Scientist: The target is a bacterial DUF5615 domain-containing protein, possibly just one domain of it: MKLLFDQNLSFRLVKALQVEYPDSQHVRDVGLGEASDEAVWRYAAEHGYTVVTKDADFHQRSFLFGAPPKVVWLRCGNASTQVIETLLHRHYKDLLQFSANEEGSFLVIE

The starting binder is a nanobody, numbered sequentially along its chain: EVQLVESGGGLVQAGGSLRLSCVASGITNSDSHIAWYRQPPGNERDWVATISADEPGQADSVKGRFTVSRDNAKNTLYLQMNSLEPEDTATYYCWDPDYRIWGQGTLVTVSS

Where does it sit?

Colleague: On a mostly helical site, comprising target residues K15, A16, Q18, V19 and E20, together with S80, T81, Q82, E85, T86, H89 and R90. All the structures and outcomes here are computed predictions, with no experiment to confirm them.

Scientist: What happens with T50G and W95L together in the binder?

Colleague: T50, in CDR2, grazes target Q82, E85 and H89, while W95, in CDR3, packs against target Q18 and V19. The mutant is far less likely to bind than the start, by the model, and has no reliable placement. Losing the broad aromatic ring could explain that, but the two edits can't be separated.

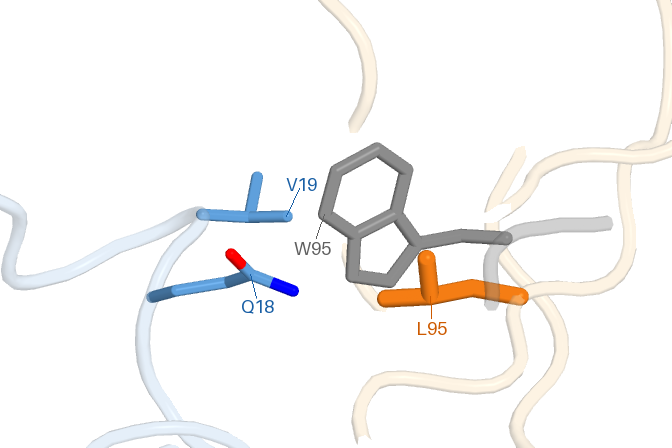
W95L beside target Q18 and V19, with the old side chain gray, the new one orange and target residues blue. Here and below, any dashes link polar atoms that lie close in one sampled model; the text counts only contacts that most of the models share.

Scientist: And P97K, also in CDR3?

Colleague: The proline rests on target K15 and A16, and its backbone hydrogen-bonds to target Q18. Predicted binding becomes far less likely, again without a dependable pose. A long, positive side chain may be unwelcome so near target K15.

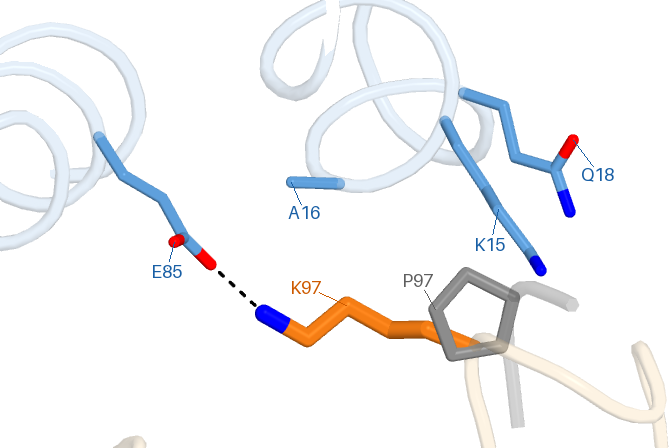
P97K with target K15, A16, Q18 and E85.

Scientist: What about D98Y next door?

Colleague: D98 only brushes target K15. The model rates this mutant less likely to bind. Tyrosine makes equally little contact, so the cost may lie in removing a negative charge near that lysine.

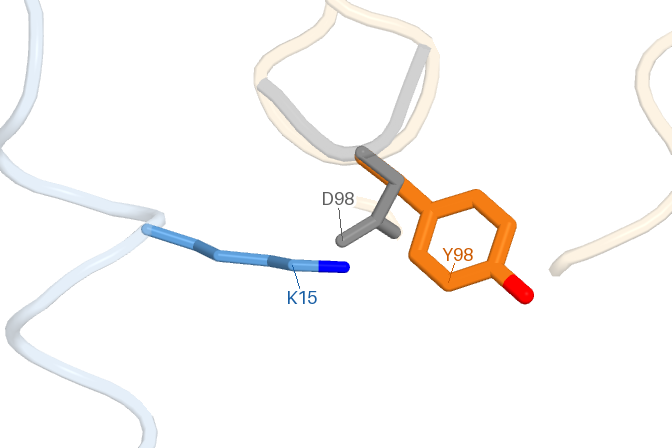
D98Y beside target K15.

Scientist: Staying in CDR3, how does R100N fare?

Colleague: R100 hydrogen-bonds to target Q18. With the edit, binding is more likely by the model, and this becomes the best design so far. Asparagine keeps the bond and also packs against Q18, suggesting that a short, neutral amide fits more snugly. Elsewhere, binder H33 gains a hydrogen bond to target Q82 and W95 reaches target A16, while binder E55 loses its bond to target S80 and its packing on Q82.

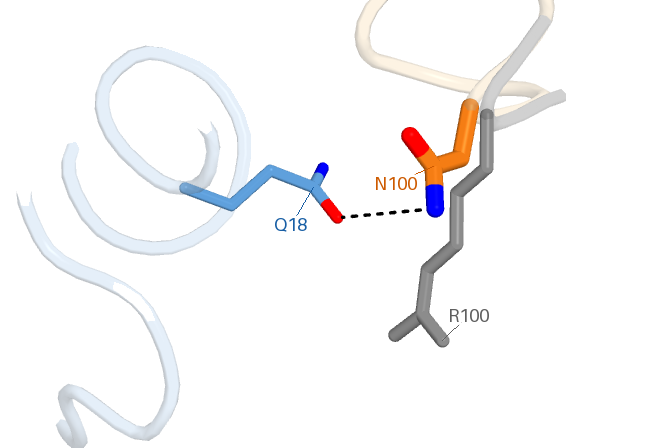
R100N beside target Q18.

Scientist: With N100 in place, what does W95Q do?

Colleague: The tryptophan now covers target A16, Q18 and V19. The prediction makes this mutant far less likely to bind. Glutamine hardly reaches Q18 and V19, and binder H33 loses its bond to target Q82. This patch seems to need a large, mostly nonpolar surface over it, which also fits the earlier leucine mutant.

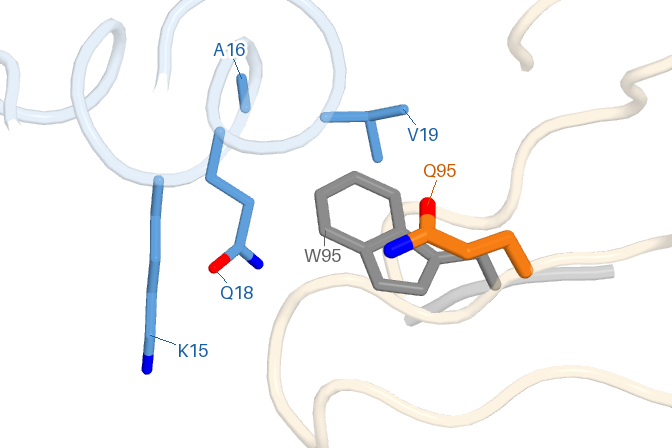
W95Q with target K15, A16, Q18 and V19.

Scientist: How about E55T with G57N, in CDR2?

Colleague: E55 lightly touches target Q82 and V83, and G57 skims target Q82 and T86. Modelled binding is far less likely, and no convincing pose emerges. Either edit might disturb the loop's shape, but the old contacts are too faint to explain it.

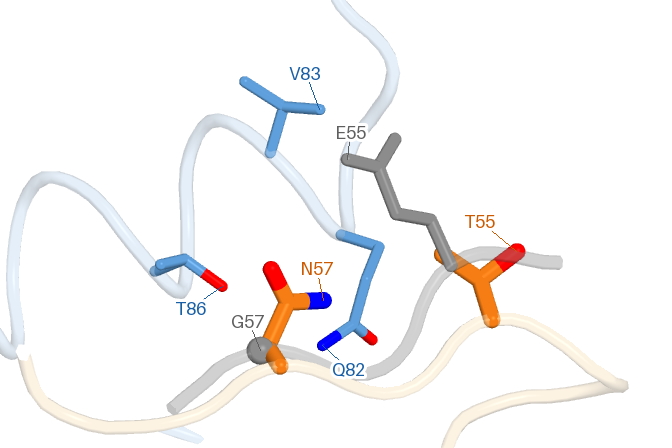
G57N and E55T laid onto the earlier design's pose, with target Q82, V83 and T86.

Scientist: What comes of P97A?

Colleague: Here the proline packs on target K15 and keeps its backbone bond to target Q18. The mutant is more likely to bind, by the model, so A97 joins N100 in the best design so far. Alanine retains the backbone bond but gives up the K15 packing. Binder H33 trades its bond to target Q82 for packing on target A16 and E85, binder E55 regains target S80, and binder S52 stops packing on Q82. A small side chain may let the interface settle in a way that neither proline nor lysine allows.

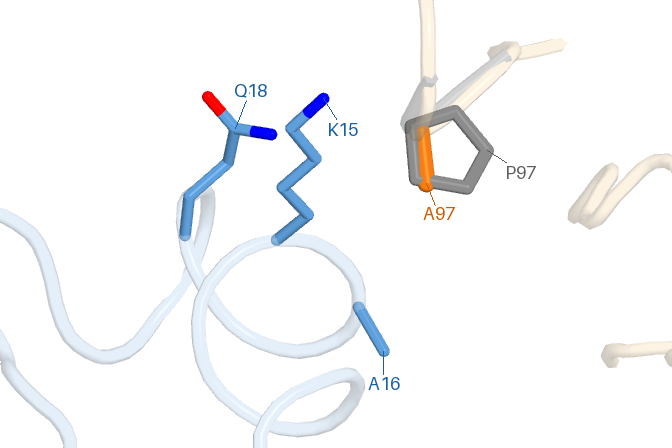
P97A with target K15, A16 and Q18.

Scientist: And G57A on that design?

Colleague: The glycine makes only glancing contact with target Q82 and T86. The predicted chance of binding is about the same, and the edit isn't kept. The added methyl packs on T86, but binder E55 loses its bond to target S80, so the effects may cancel.

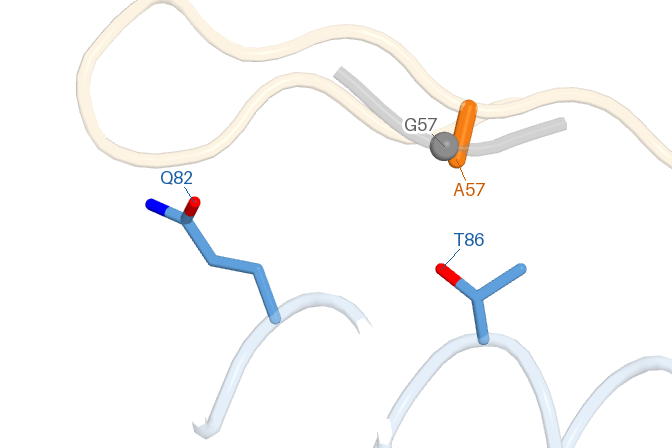
G57A beside target Q82 and T86.

Scientist: What does the model make of D98N?

Colleague: D98 still sits at the fringe of target K15. Binding comes out far less likely. Asparagine brushes K15 too, while packing is lost between binder H33 and target E85, and between binder D60 and target R90. Since the side chain keeps nearly the same shape, the missing charge is the natural suspect.

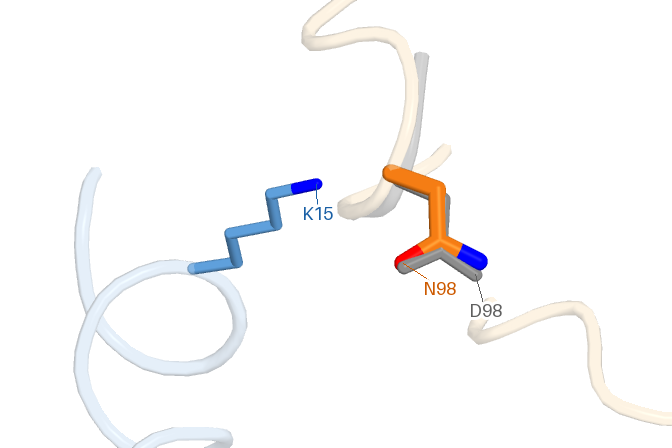
D98N beside target K15.

Scientist: Suppose S52D comes with N100Y?

Colleague: S52, in CDR2, scarcely meets target Q82, whereas N100 both packs against and hydrogen-bonds to target Q18. The pair leaves the nanobody far less likely to bind in the prediction. D52 stays marginal, and Y100 packs on target K15 and Q18 without the hydrogen bond. Binder W95's packing on Q18 and A97's backbone bond to it also disappear. The ring may crowd that region, though S52D could share the blame.

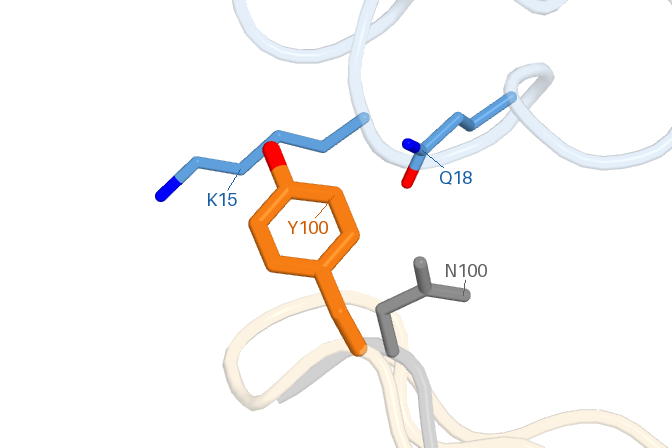
N100Y with target K15 and Q18.

Scientist: What about P56A together with D98S?

Colleague: P56, in CDR2, grazes target Q82, as D98 does target K15. By the model, this mutant is less likely to bind. Both replacements stay peripheral, and binder E55 loses a backbone bond to Q82. A looser loop, the lost charge or both could be responsible.

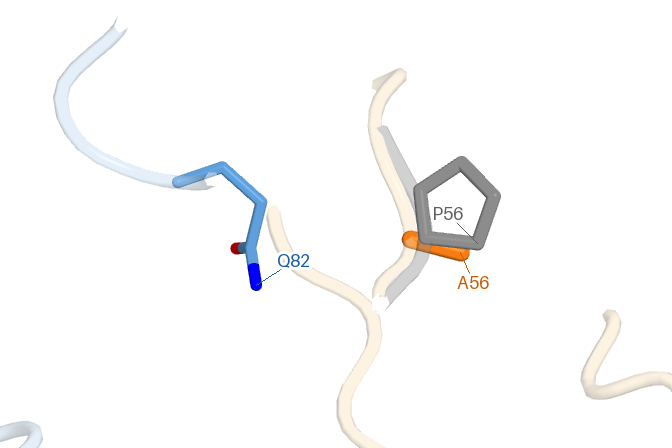
P56A beside target Q82.

Scientist: How does Q58D do, further along CDR2?

Colleague: Q58 hydrogen-bonds to target R90 through its backbone. The modelled likelihood of binding is essentially unchanged, so glutamine stays. Aspartate preserves that bond and adds a salt bridge to R90. Binder D60 already pairs with this arginine, so another acid may have little to add.

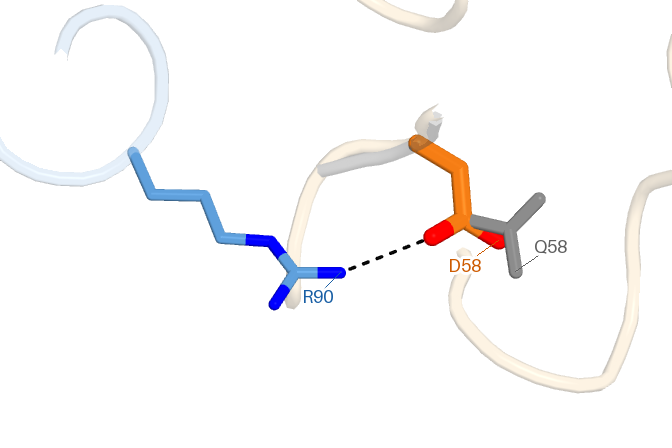
Q58D beside target R90.

Scientist: And E55G combined with P56T?

Colleague: E55 hydrogen-bonds to target S80, packs on target Q82 and makes a backbone bond to Q82, which P56 only skims. The model finds this mutant more likely to bind, and both edits enter the best design so far. G55 and T56 hardly contact Q82, but binder S52 gains a hydrogen bond to it. A more flexible loop may let the serine line up, though neither edit can be credited alone.

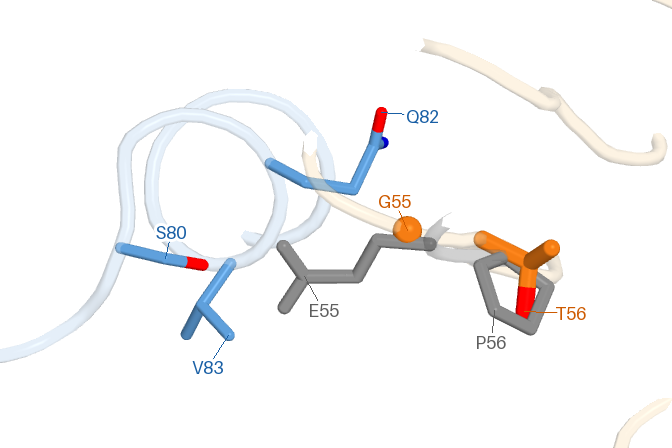
E55G and P56T with target S80, Q82 and V83.

Scientist: In that loop, what does G57L do?

Colleague: G57 still lies just within reach of target Q82 and T86. Computed binding is far less likely with leucine. It packs on target Q82 and E85, and binder D54 gains a backbone bond to Q82. However, binder S52 loses its bond to Q82, Q58 its backbone bond to target R90, and W47 its packing on T86. There seems to be room for alanine, while something larger displaces its neighbours.

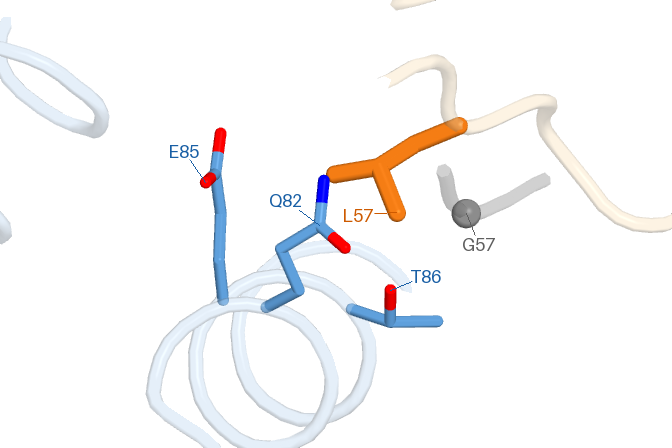
G57L with target Q82, E85 and T86.

Scientist: What about D54E, also in CDR2?

Colleague: D54 packs against target Q82. The mutant is about as likely to bind as the best design so far, by the model, and isn't carried forward. Glutamate packs on target T81 and hydrogen-bonds to the backbone of T81 and Q82. Those gains may be offset by the cost of holding a longer side chain still.

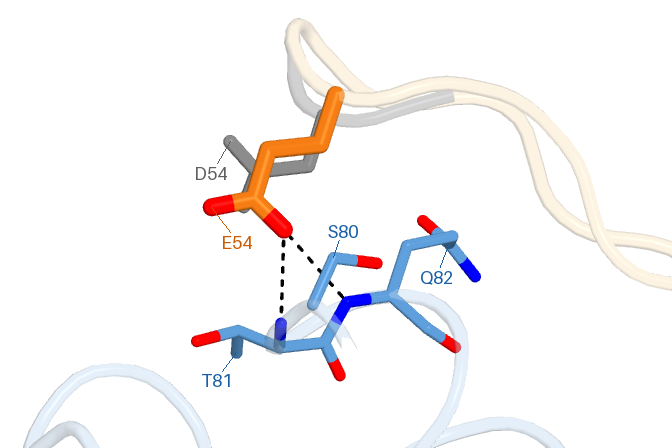
D54E with target S80, T81 and Q82.

Scientist: And S52R?

Colleague: The serine now hydrogen-bonds to target Q82. Arginine makes binding less likely in the model. It packs on target T81 and Q82 and forms a salt bridge with target E85, but the Q82 bond is gone. A compact polar group appears to suit this spot better than a bulky charged one.

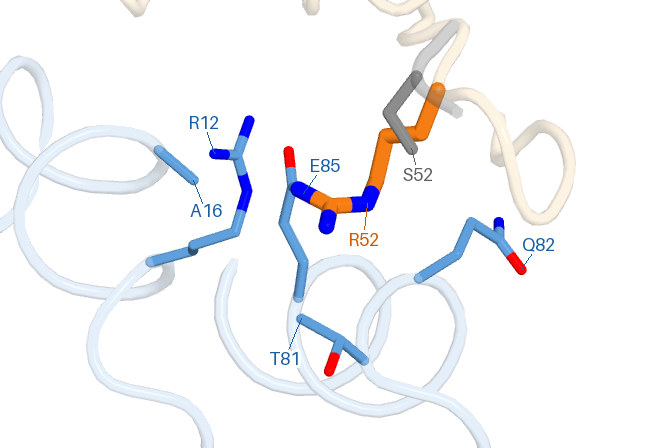
S52R with target R12, A16, T81, Q82 and E85.

Scientist: How does D98S fare by itself?

Colleague: The aspartate has only its faint contact with target K15. This mutant is predicted to be far less likely to bind. Serine brushes K15 in the same way, so contacts don't explain the drop. Tyrosine, asparagine and serine all remove the charge, which points to a longer-range attraction to K15, although a role in shaping CDR3 is also possible.

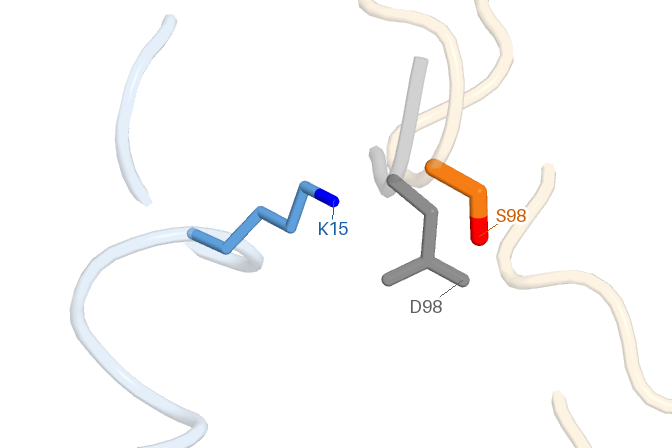
D98S beside target K15.

Scientist: What happens with G55A?

Colleague: G55 makes minimal contact with target Q82. The chance of binding falls, by the model. Alanine packs on Q82, but binder S52 loses its hydrogen bond there. Even a methyl may obstruct the arrangement that glycine permits.

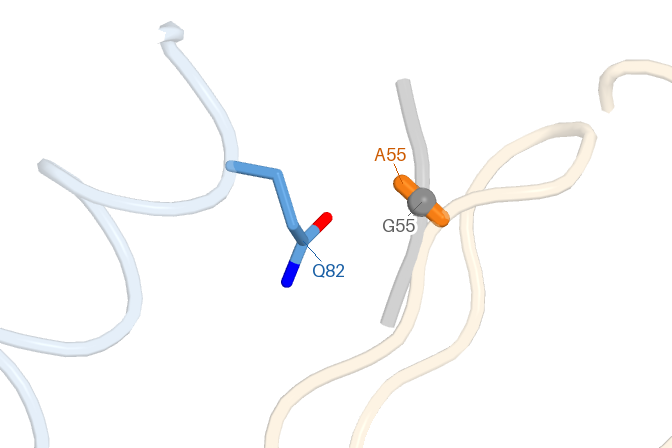
G55A beside target Q82.

Scientist: Which design comes out best overall?

Colleague: The one carrying E55G, P56T, P97A and N100 in place of R100. By the model, it is far more likely to bind than the start, and its interface is predicted with confidence: EVQLVESGGGLVQAGGSLRLSCVASGITNSDSHIAWYRQPPGNERDWVATISADGTGQADSVKGRFTVSRDNAKNTLYLQMNSLEPEDTATYYCWDADYNIWGQGTLVTVSS

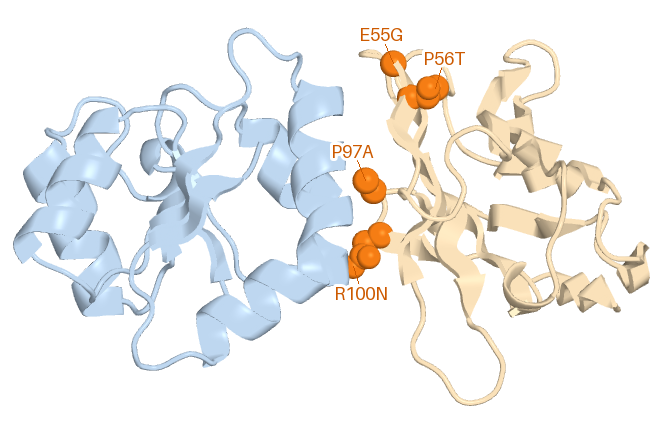
The whole final complex, with the target pale blue, the binder pale orange and side chains that differ from the start as orange spheres.

Scientist: So what does this target want from a binder?

Colleague: The predictions favor aromatic cover for target A16, Q18 and V19, supplied by binder W95 and helped at V19 by framework Y37 and W102. Target Q18 suits hydrogen bonds from a short amide at binder position 100 and from the backbone of a small residue at 97. Binder 98 favors aspartate near target K15, despite hardly touching it.

Around target Q82, they favor a compact CDR2, with serine at 52 for the hydrogen bond, glycine at 55 alongside T56, glycine or alanine at 57, and either acid at 54. The remaining anchors go unedited, so their importance is less certain: binder H33 bonds to target E85, Y37 bonds to target E20, W47 packs on target T86 and H89, and D60 pairs with target R90, which Q58's backbone also holds.

The predictions argue against shrinking binder W95, neutralizing D98, placing lysine at 97 or adding bulk at 52 or 57. A new contact is of little use here if it costs the hydrogen bonds to target Q18 or Q82.